Researcher: The surface this nanobody covers is a patch of largely nonpolar strands with a loop alongside, on an IPT/TIG domain-containing protein from Betaproteobacteria. Residues are numbered sequentially along each chain, not by an antibody convention.

The target sequence is: MNFLKLRRVVWATLFVCGTAMAAPHASVPSVATVGRPVAVTGGGFNPGALISVRVTGPGDTVSMAAVVVAADGSLTHTLVVAQDGAHRVQLLLADGSAATPELLFQATR

The starting nanobody is: EVQLVESGGGLVQAGGSLRLSCVASGITIENLLMAWYRQPPGNERDWVATILGEVTAAADSVKGRFTVSRDNAKNTLYLQMNSLEPEDTATYYCWDVTNDIWGQGTLVTVSS

A model of the two together, with the target as the first chain:
């Protein structure tokens, strides 16, 4: 049991080493002002790839935007929210799967 | 009630073409992240192509052969499949990624 789990970890590590430092990551300020720009930034994406930015806000409101990854593997997306309260940001790969962990921010007036 | 209904599947010879349709009702798909997936017999679902707004992406295995498009007036998603190969045999599904809603699928069989 443990040896099988260890071998799977070694395979995963080899894959990560093969794509070294290519793991996608993203961030957003934890607090934002309603009506003001909020920057979502990230790196480790495949250059030229489509990333979808899904923002879920209060009352389960949902918006989507497309971002194309820059040549250096980075992305920047500016969003403006209309409601105060908790917002969730999910970056999605072209296949619809999560590219990064979900990001959270609070919007205040 | 939101529904996605795929059609246009069938039997086709290798090298042939088909166009799949996915008609949406209960939602407007113009600004949604929409995708095509396929499930080969005995296998898991594989991503085929995605559209959001005017931006599209496709899996490497179908690039240059398959094209995803949308007709907003008909609220319909399309998959144009050209140069079909036996390996393209699968049930093809339309997926509203934004709202996590799947269609029931349409079977495509490519004979050699």
């Amino acid at each position: 049991m443990n040896f099988l789990k260890l071998r799977r970890v070694v395979w995963a590590t080899l894959f990560v080493c093969g794509t070294a430092m290519a793991a996608p990551h993203a961030s957003v300020p934890s607090v934002a002002t309603v009506g003001r720009p909020v920057a979502v930034t990230g790196g480790g994406f495949n250059p030229g790839a489509l990333i979808s930015v899904r923002v879920t806000g209060p009352g389960d409101t949902v918006s989507m935007a497309a971002v194309v990854v820059a040549a250096d593997g980075s992305l920047t997306h500016t969003l403006v929210v209309a409601q105060d309260g908790a917002h969730r940001v999910q970056l999605l790969l072209a296949d619809g799967s999560a590219a990064t962990p979900e990001l959270l921010f609070q919007a205040t007036r | 009630e939101v529904q996605l209904v795929e059609s246009g599947g069938g039997l086709v010879q290798a090298g042939g073409s088909l166009r799949l349709s996915c008609v949406a009702s209960g939602i407007t798909i113009e600004n949604l992240l929409m995708a095509w997936y396929r499930q080969p017999p005995g296998n898991e679902r594989d991503w085929v192509a995605t559209i959001l707004g005017e931006v599209t992406a496709a899996a490497d295995s179908v690039k240059g052969r398959f094209t995803v498009s949308r007709d907003n007036a008909k609220n319909t998603l399309y998959l144009q499949m050209n140069s079909l190969e036996p390996e393209d045999t699968a049930t093809y599904y339309c997926w509203d990624v934004t709202n996590d809603i799947w269609g029931q699928g349409t079977l495509v069989t490519v004979s050699s």

How does it sit on that patch?

Modeller: All structures and outcomes here come from computation, not from experiments. Binder L33, L52, V55 and T98 lie against the strands, among target L50, M64, A65 and A66. Binder Y37, W47 and T50 hydrogen-bond to the loop backbone at target A94 and D95, while binder W95 and V97 rest on target G96.

Researcher: Binder A57, in CDR2, only grazes target L50 and A94. What does A57F do?

Modeller: It is predicted to be very harmful. The variant has no reliable pose, so there are no new contacts to read. Possibly the space beside that alanine cannot take an aromatic ring.

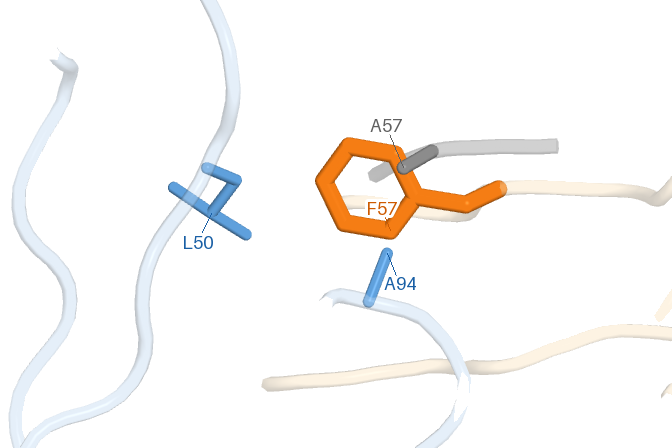
A57F is shown with target L50 and A94, with the old side chain gray, the new one orange and target residues blue. Throughout, dashed lines are the polar contacts of just the one model drawn; the text counts only contacts that most of the models share.

Researcher: V55, also in CDR2, rests against target L50 and A66. What about V55I?

Modeller: The substitution is predicted to be harmless, but brings no clear gain. Isoleucine keeps L50 and loses A66, while the backbone of binder V97 picks up a hydrogen bond to target R54. These differences may cancel out. The starting design remains the current lead.

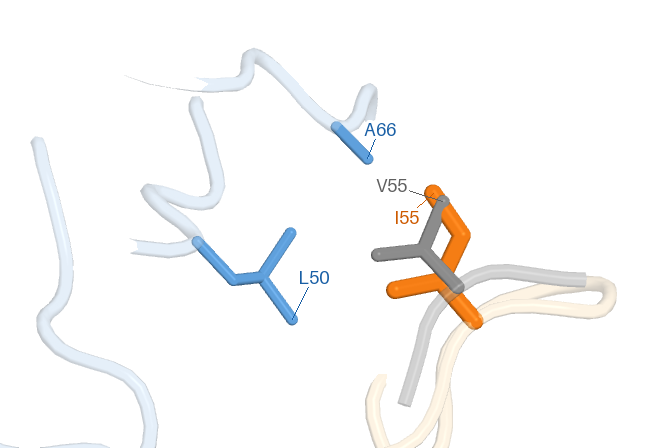
V55I is shown beside target L50 and A66.

Researcher: Binder L52 lies in CDR2 across target M64, A65 and A66. How does L52H fare?

Modeller: The modelled interaction gets stronger, and this variant becomes the current lead. Histidine keeps those contacts, adds target L50 and S52, and hydrogen-bonds to that serine. The pose shifts too, bringing binder L33 against target L92 and binder V55 against target V68. The likely advantage is a ring that can lie on nonpolar side chains while offering a polar partner to the hydroxyl among them.

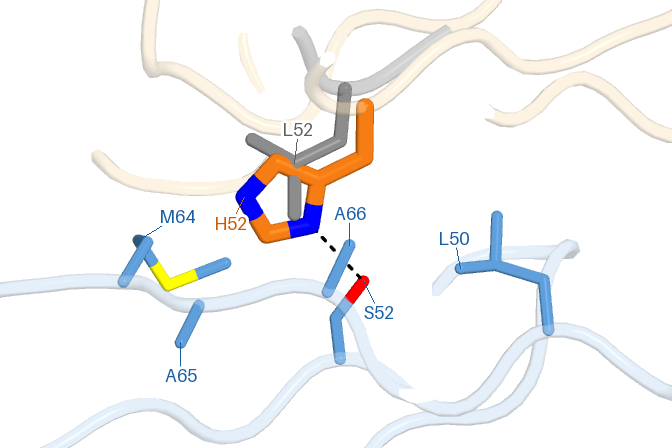
L52H is shown among target L50, S52, M64, A65 and A66.

Researcher: In that lead, L33 of CDR1 touches target S52, M64 and L92. What happens with L33V?

Modeller: The prediction is a much weaker interaction, with no dependable placement of the binder. Valine is shorter and branches close to the backbone, so it may be unable to reach the surface that leucine covers. Leucine stays in the current lead.

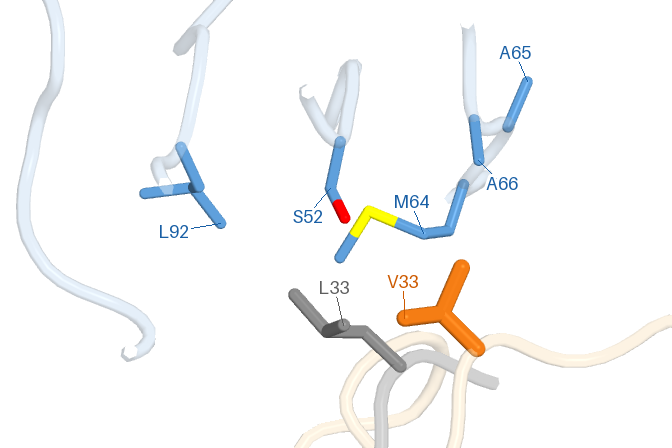
L33V is shown with target S52, M64, A65, A66 and L92.

Researcher: Binder G53, in CDR2, has no consistent contact with the target. What comes of G53E?

Modeller: It is predicted to be very helpful, and joins L52H in the current lead. Glutamate lies against target A65 and A66 and hydrogen-bonds to the backbone of A66. Small alanine side chains can leave a strand's backbone accessible, and the glutamate probably exploits that to make an anchor where glycine offered none.

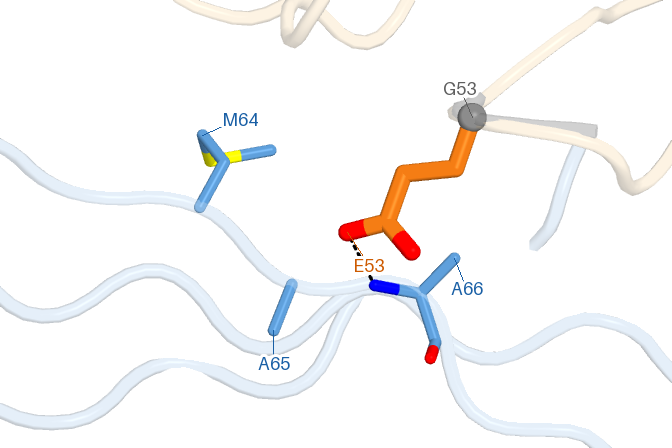
G53E is shown next to target M64, A65 and A66.

Researcher: In CDR3, binder W95 sits on target G96. What is the effect of W95K?

Modeller: The modelled interaction weakens, so tryptophan is retained. Lysine finds no lasting contact, and a hydrogen bond gained between binder W47 and the target A94 backbone does not make up for it. Glycine leaves the backbone exposed, which probably suits a broad, flat ring better than a flexible charged chain.

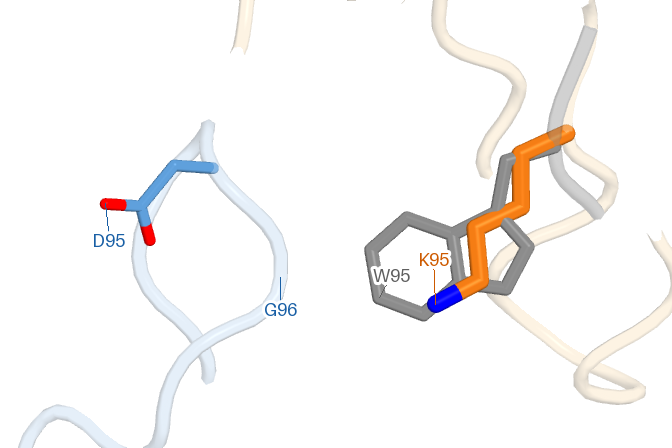
W95K is shown near target D95 and G96.

Researcher: N31, in the binder's CDR1, just brushes target M64. And N31I?

Modeller: That substitution is predicted to be harmful and is not kept. Isoleucine brushes M64 just as lightly, so the contacts do not explain the loss.

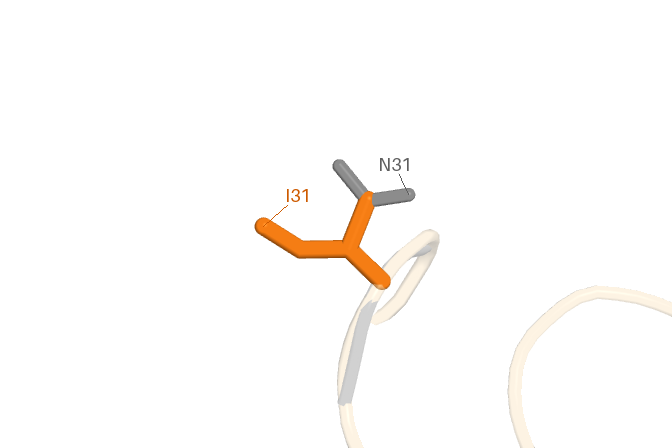
N31I is shown with the old binder laid onto the new pose, and no target residue is near enough to be drawn.

Researcher: Back at binder W95, which covers target G96, what does W95Q give?

Modeller: A much weaker modelled interaction, leaving the current lead as it is. Glutamine has no stable contact, and binder L33 and T98 also lose their packing on target L92 and M64, respectively. Since both a charged and a neutral replacement fail to engage G96, the ring itself seems to matter, perhaps also by steadying nearby contacts.

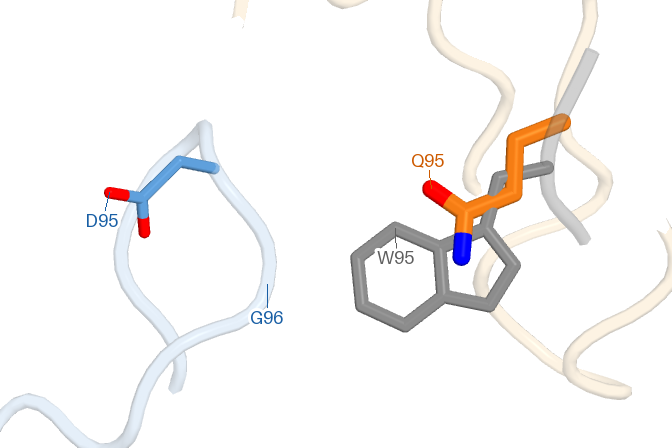
W95Q is shown alongside target D95 and G96.

Researcher: Binder E53 touches target A65 and A66 and bonds to the A66 backbone. How does E53I compare?

Modeller: It is predicted to do considerable harm, so glutamate stays. Isoleucine still meets A66, but the A65 contact and the hydrogen bond are gone. Although the neighbouring side chains are nonpolar, this position appears to need a polar tip for the backbone.

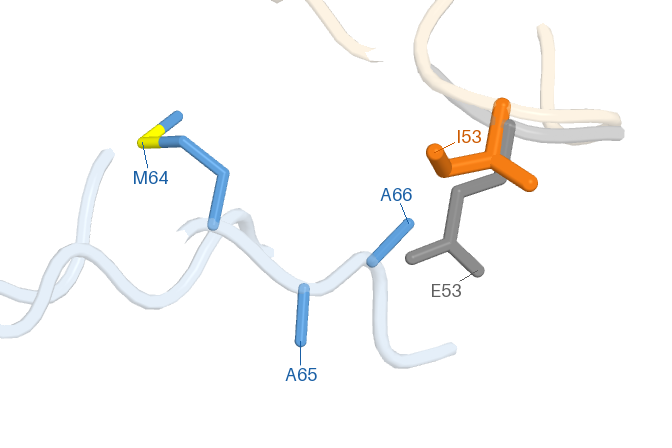
E53I is shown with target M64, A65 and A66.

Researcher: In the current lead, V97 of CDR3 is only in light contact with target R54, L92 and G96. What follows from V97G?

Modeller: The modelled interaction gets weaker, and the variant is set aside. Glycine retains only a faint contact with R54, and binder L33 comes away from target L92. Valine may support the neighbouring packing, or glycine may make CDR3 too flexible.

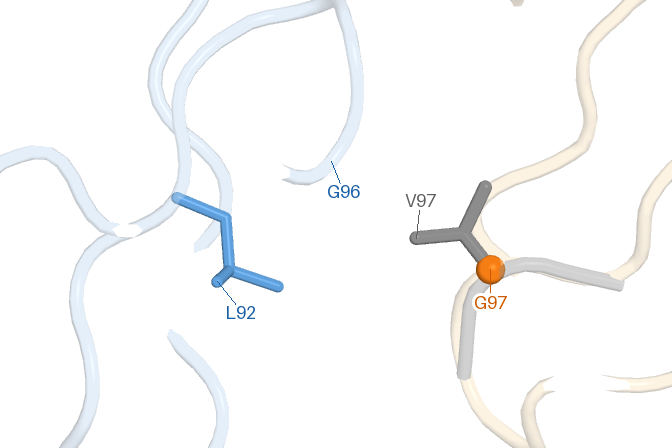
V97G is shown near target L92 and G96.

Researcher: Returning to binder E53, with its contacts on target A65 and A66 and its backbone hydrogen bond, what about E53D?

Modeller: This is predicted to be harmful, and the current lead keeps E53. Aspartate touches A66 but loses A65 and the hydrogen bond, while binder L33 loses target L92. The charge is the same and the chain is one carbon shorter, which suggests that reach matters as well as polarity.

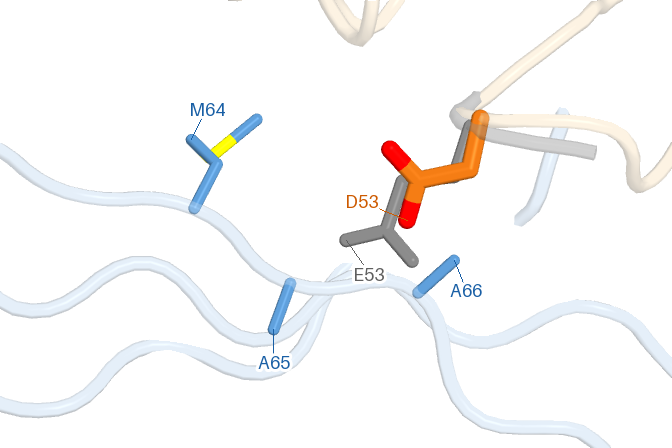
E53D is shown beside target M64, A65 and A66.

Researcher: Binder L33 currently rests on target M64 and L92. What does L33M change?

Modeller: The modelled interaction strengthens, and L33M is carried into the current lead. Methionine keeps M64 and gives up L92, but reaches target S52 and A94. Binder W47 also gains a hydrogen bond to the A94 backbone. A long, flexible nonpolar chain can apparently bridge the strands and the loop, which fits the poor prediction for the shorter valine.

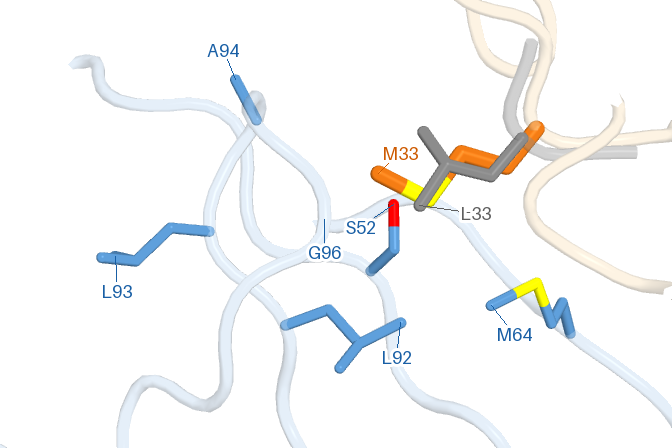
L33M is shown among target S52, M64, L92, L93, A94 and G96.

Researcher: Binder V97 still skims target R54, L92 and G96. How does V97Q turn out?

Modeller: It is expected to be very harmful and is not adopted. Glutamine settles against G96, but binder W95 loses its own contact there, so the new side chain may be displacing the tryptophan. Taken with the glycine variant, this suggests that a compact valine supports its neighbours without crowding them.

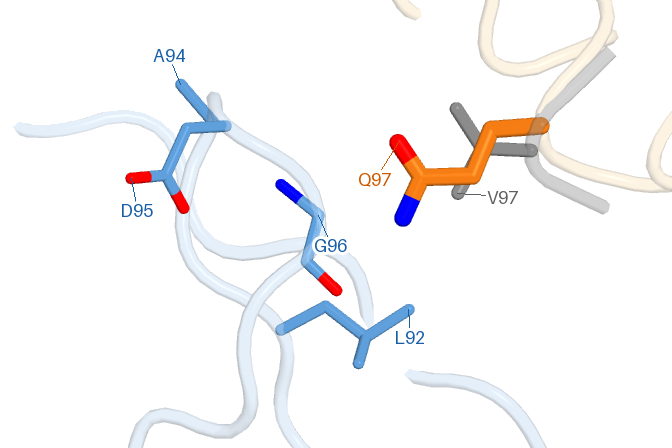
V97Q is shown with target L92, A94, D95 and G96.

Researcher: T50, in the binder's CDR2, lies against target A94 and hydrogen-bonds to its backbone. What about T50I?

Modeller: The modelled interaction gets far weaker, with no trustworthy pose, so threonine remains. Isoleucine has similar branching but is larger and has no hydroxyl. Loss of the hydrogen bond is a plausible cause, though the extra bulk could also contribute.

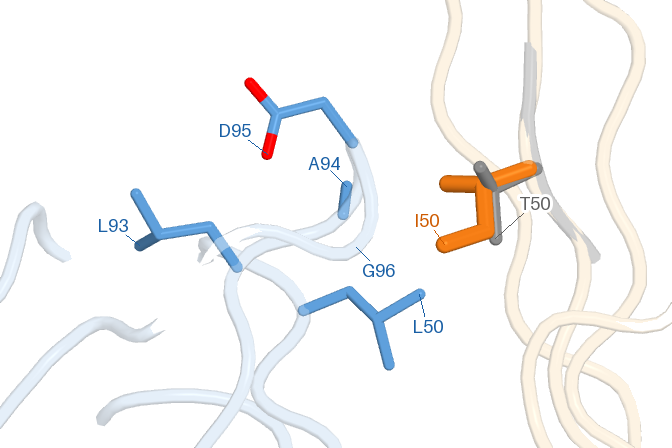
T50I is shown with the variant laid onto the earlier design's pose, near target L50, L93, A94, D95 and G96.

Researcher: Binder T98, in CDR3, contacts target M64. What is the result of T98K?

Modeller: It is predicted to be helpful and becomes part of the current lead. Lysine keeps M64 and extends to target V62. No salt bridge appears, so the benefit probably comes from its long hydrocarbon stem covering more nonpolar surface.

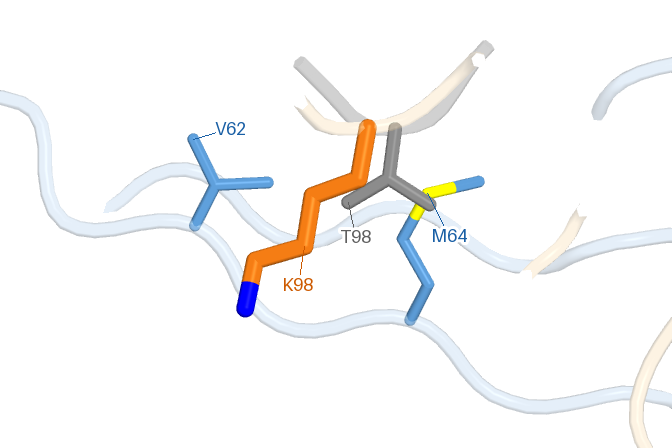
T98K is shown next to target V62 and M64.

Researcher: Binder H52 touches target L50, S52, M64, A65 and A66, and hydrogen-bonds to the serine. What does H52M do?

Modeller: The modelled interaction becomes much weaker, so histidine stays. Methionine keeps the nonpolar contacts but loses target S52 altogether, and binder E53 loses its hydrogen bond to the A66 backbone. Histidine outperforms both leucine and methionine, probably because it pairs with the serine, and it may also help position E53.

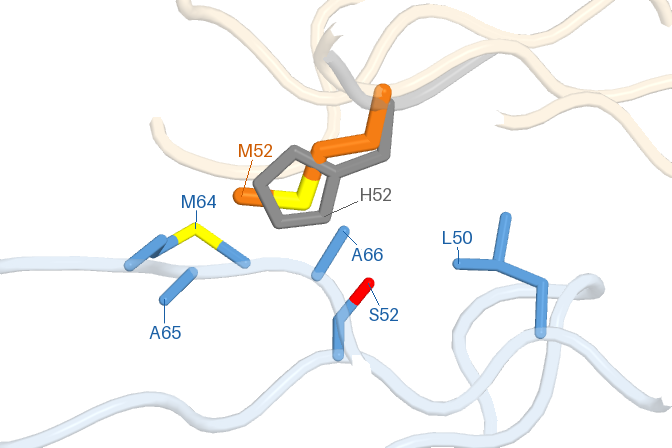
H52M is shown among target L50, S52, M64, A65 and A66.

Researcher: Which design is best overall?

Modeller: The one carrying L33M/L52H/G53E/T98K. Its modelled interaction is far stronger than that of the starting design, and its interface is predicted with confidence.

Its sequence is: EVQLVESGGGLVQAGGSLRLSCVASGITIENLMMAWYRQPPGNERDWVATIHEEVTAAADSVKGRFTVSRDNAKNTLYLQMNSLEPEDTATYYCWDVKNDIWGQGTLVTVSS

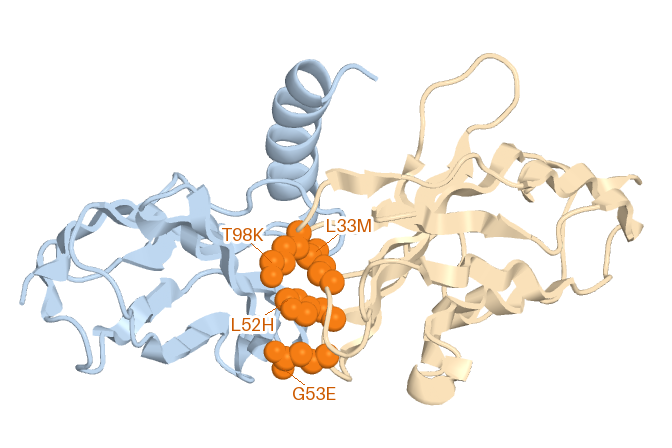
The whole final complex is shown with the target pale blue, the binder pale orange and the side chains that differ from the start as orange spheres.

Researcher: So what does this target want from a binder?

Modeller: The predictions favor broad nonpolar contact secured by well-placed hydrogen bonds. On the strands, that means histidine at binder position 52 to pair with target S52, and the full length of glutamate at 53 to reach the target A66 backbone. They favor long side chains around target M64, with binder M33 extending to target A94 and binder K98 to target V62. At binder position 55, either valine or isoleucine suits target L50.

At the loop, the best design keeps the hydrogen bonds from binder Y37, W47 and T50 to the backbone of target A94 and D95, although Y37 and W47 are untested by substitution. The predictions also favor the flat ring of binder W95 over target G96, with a compact V97 nearby.

In the binder, they argue against shortening 33 or 53, putting nonpolar residues in place of the hydrogen-bonding ones at 50, 52 or 53, and trading the ring at 95 for a flexible polar chain. They also disfavor a bulky ring at 57, isoleucine at 31, and glycine or glutamine at 97, even though the original residues there hardly touch the target.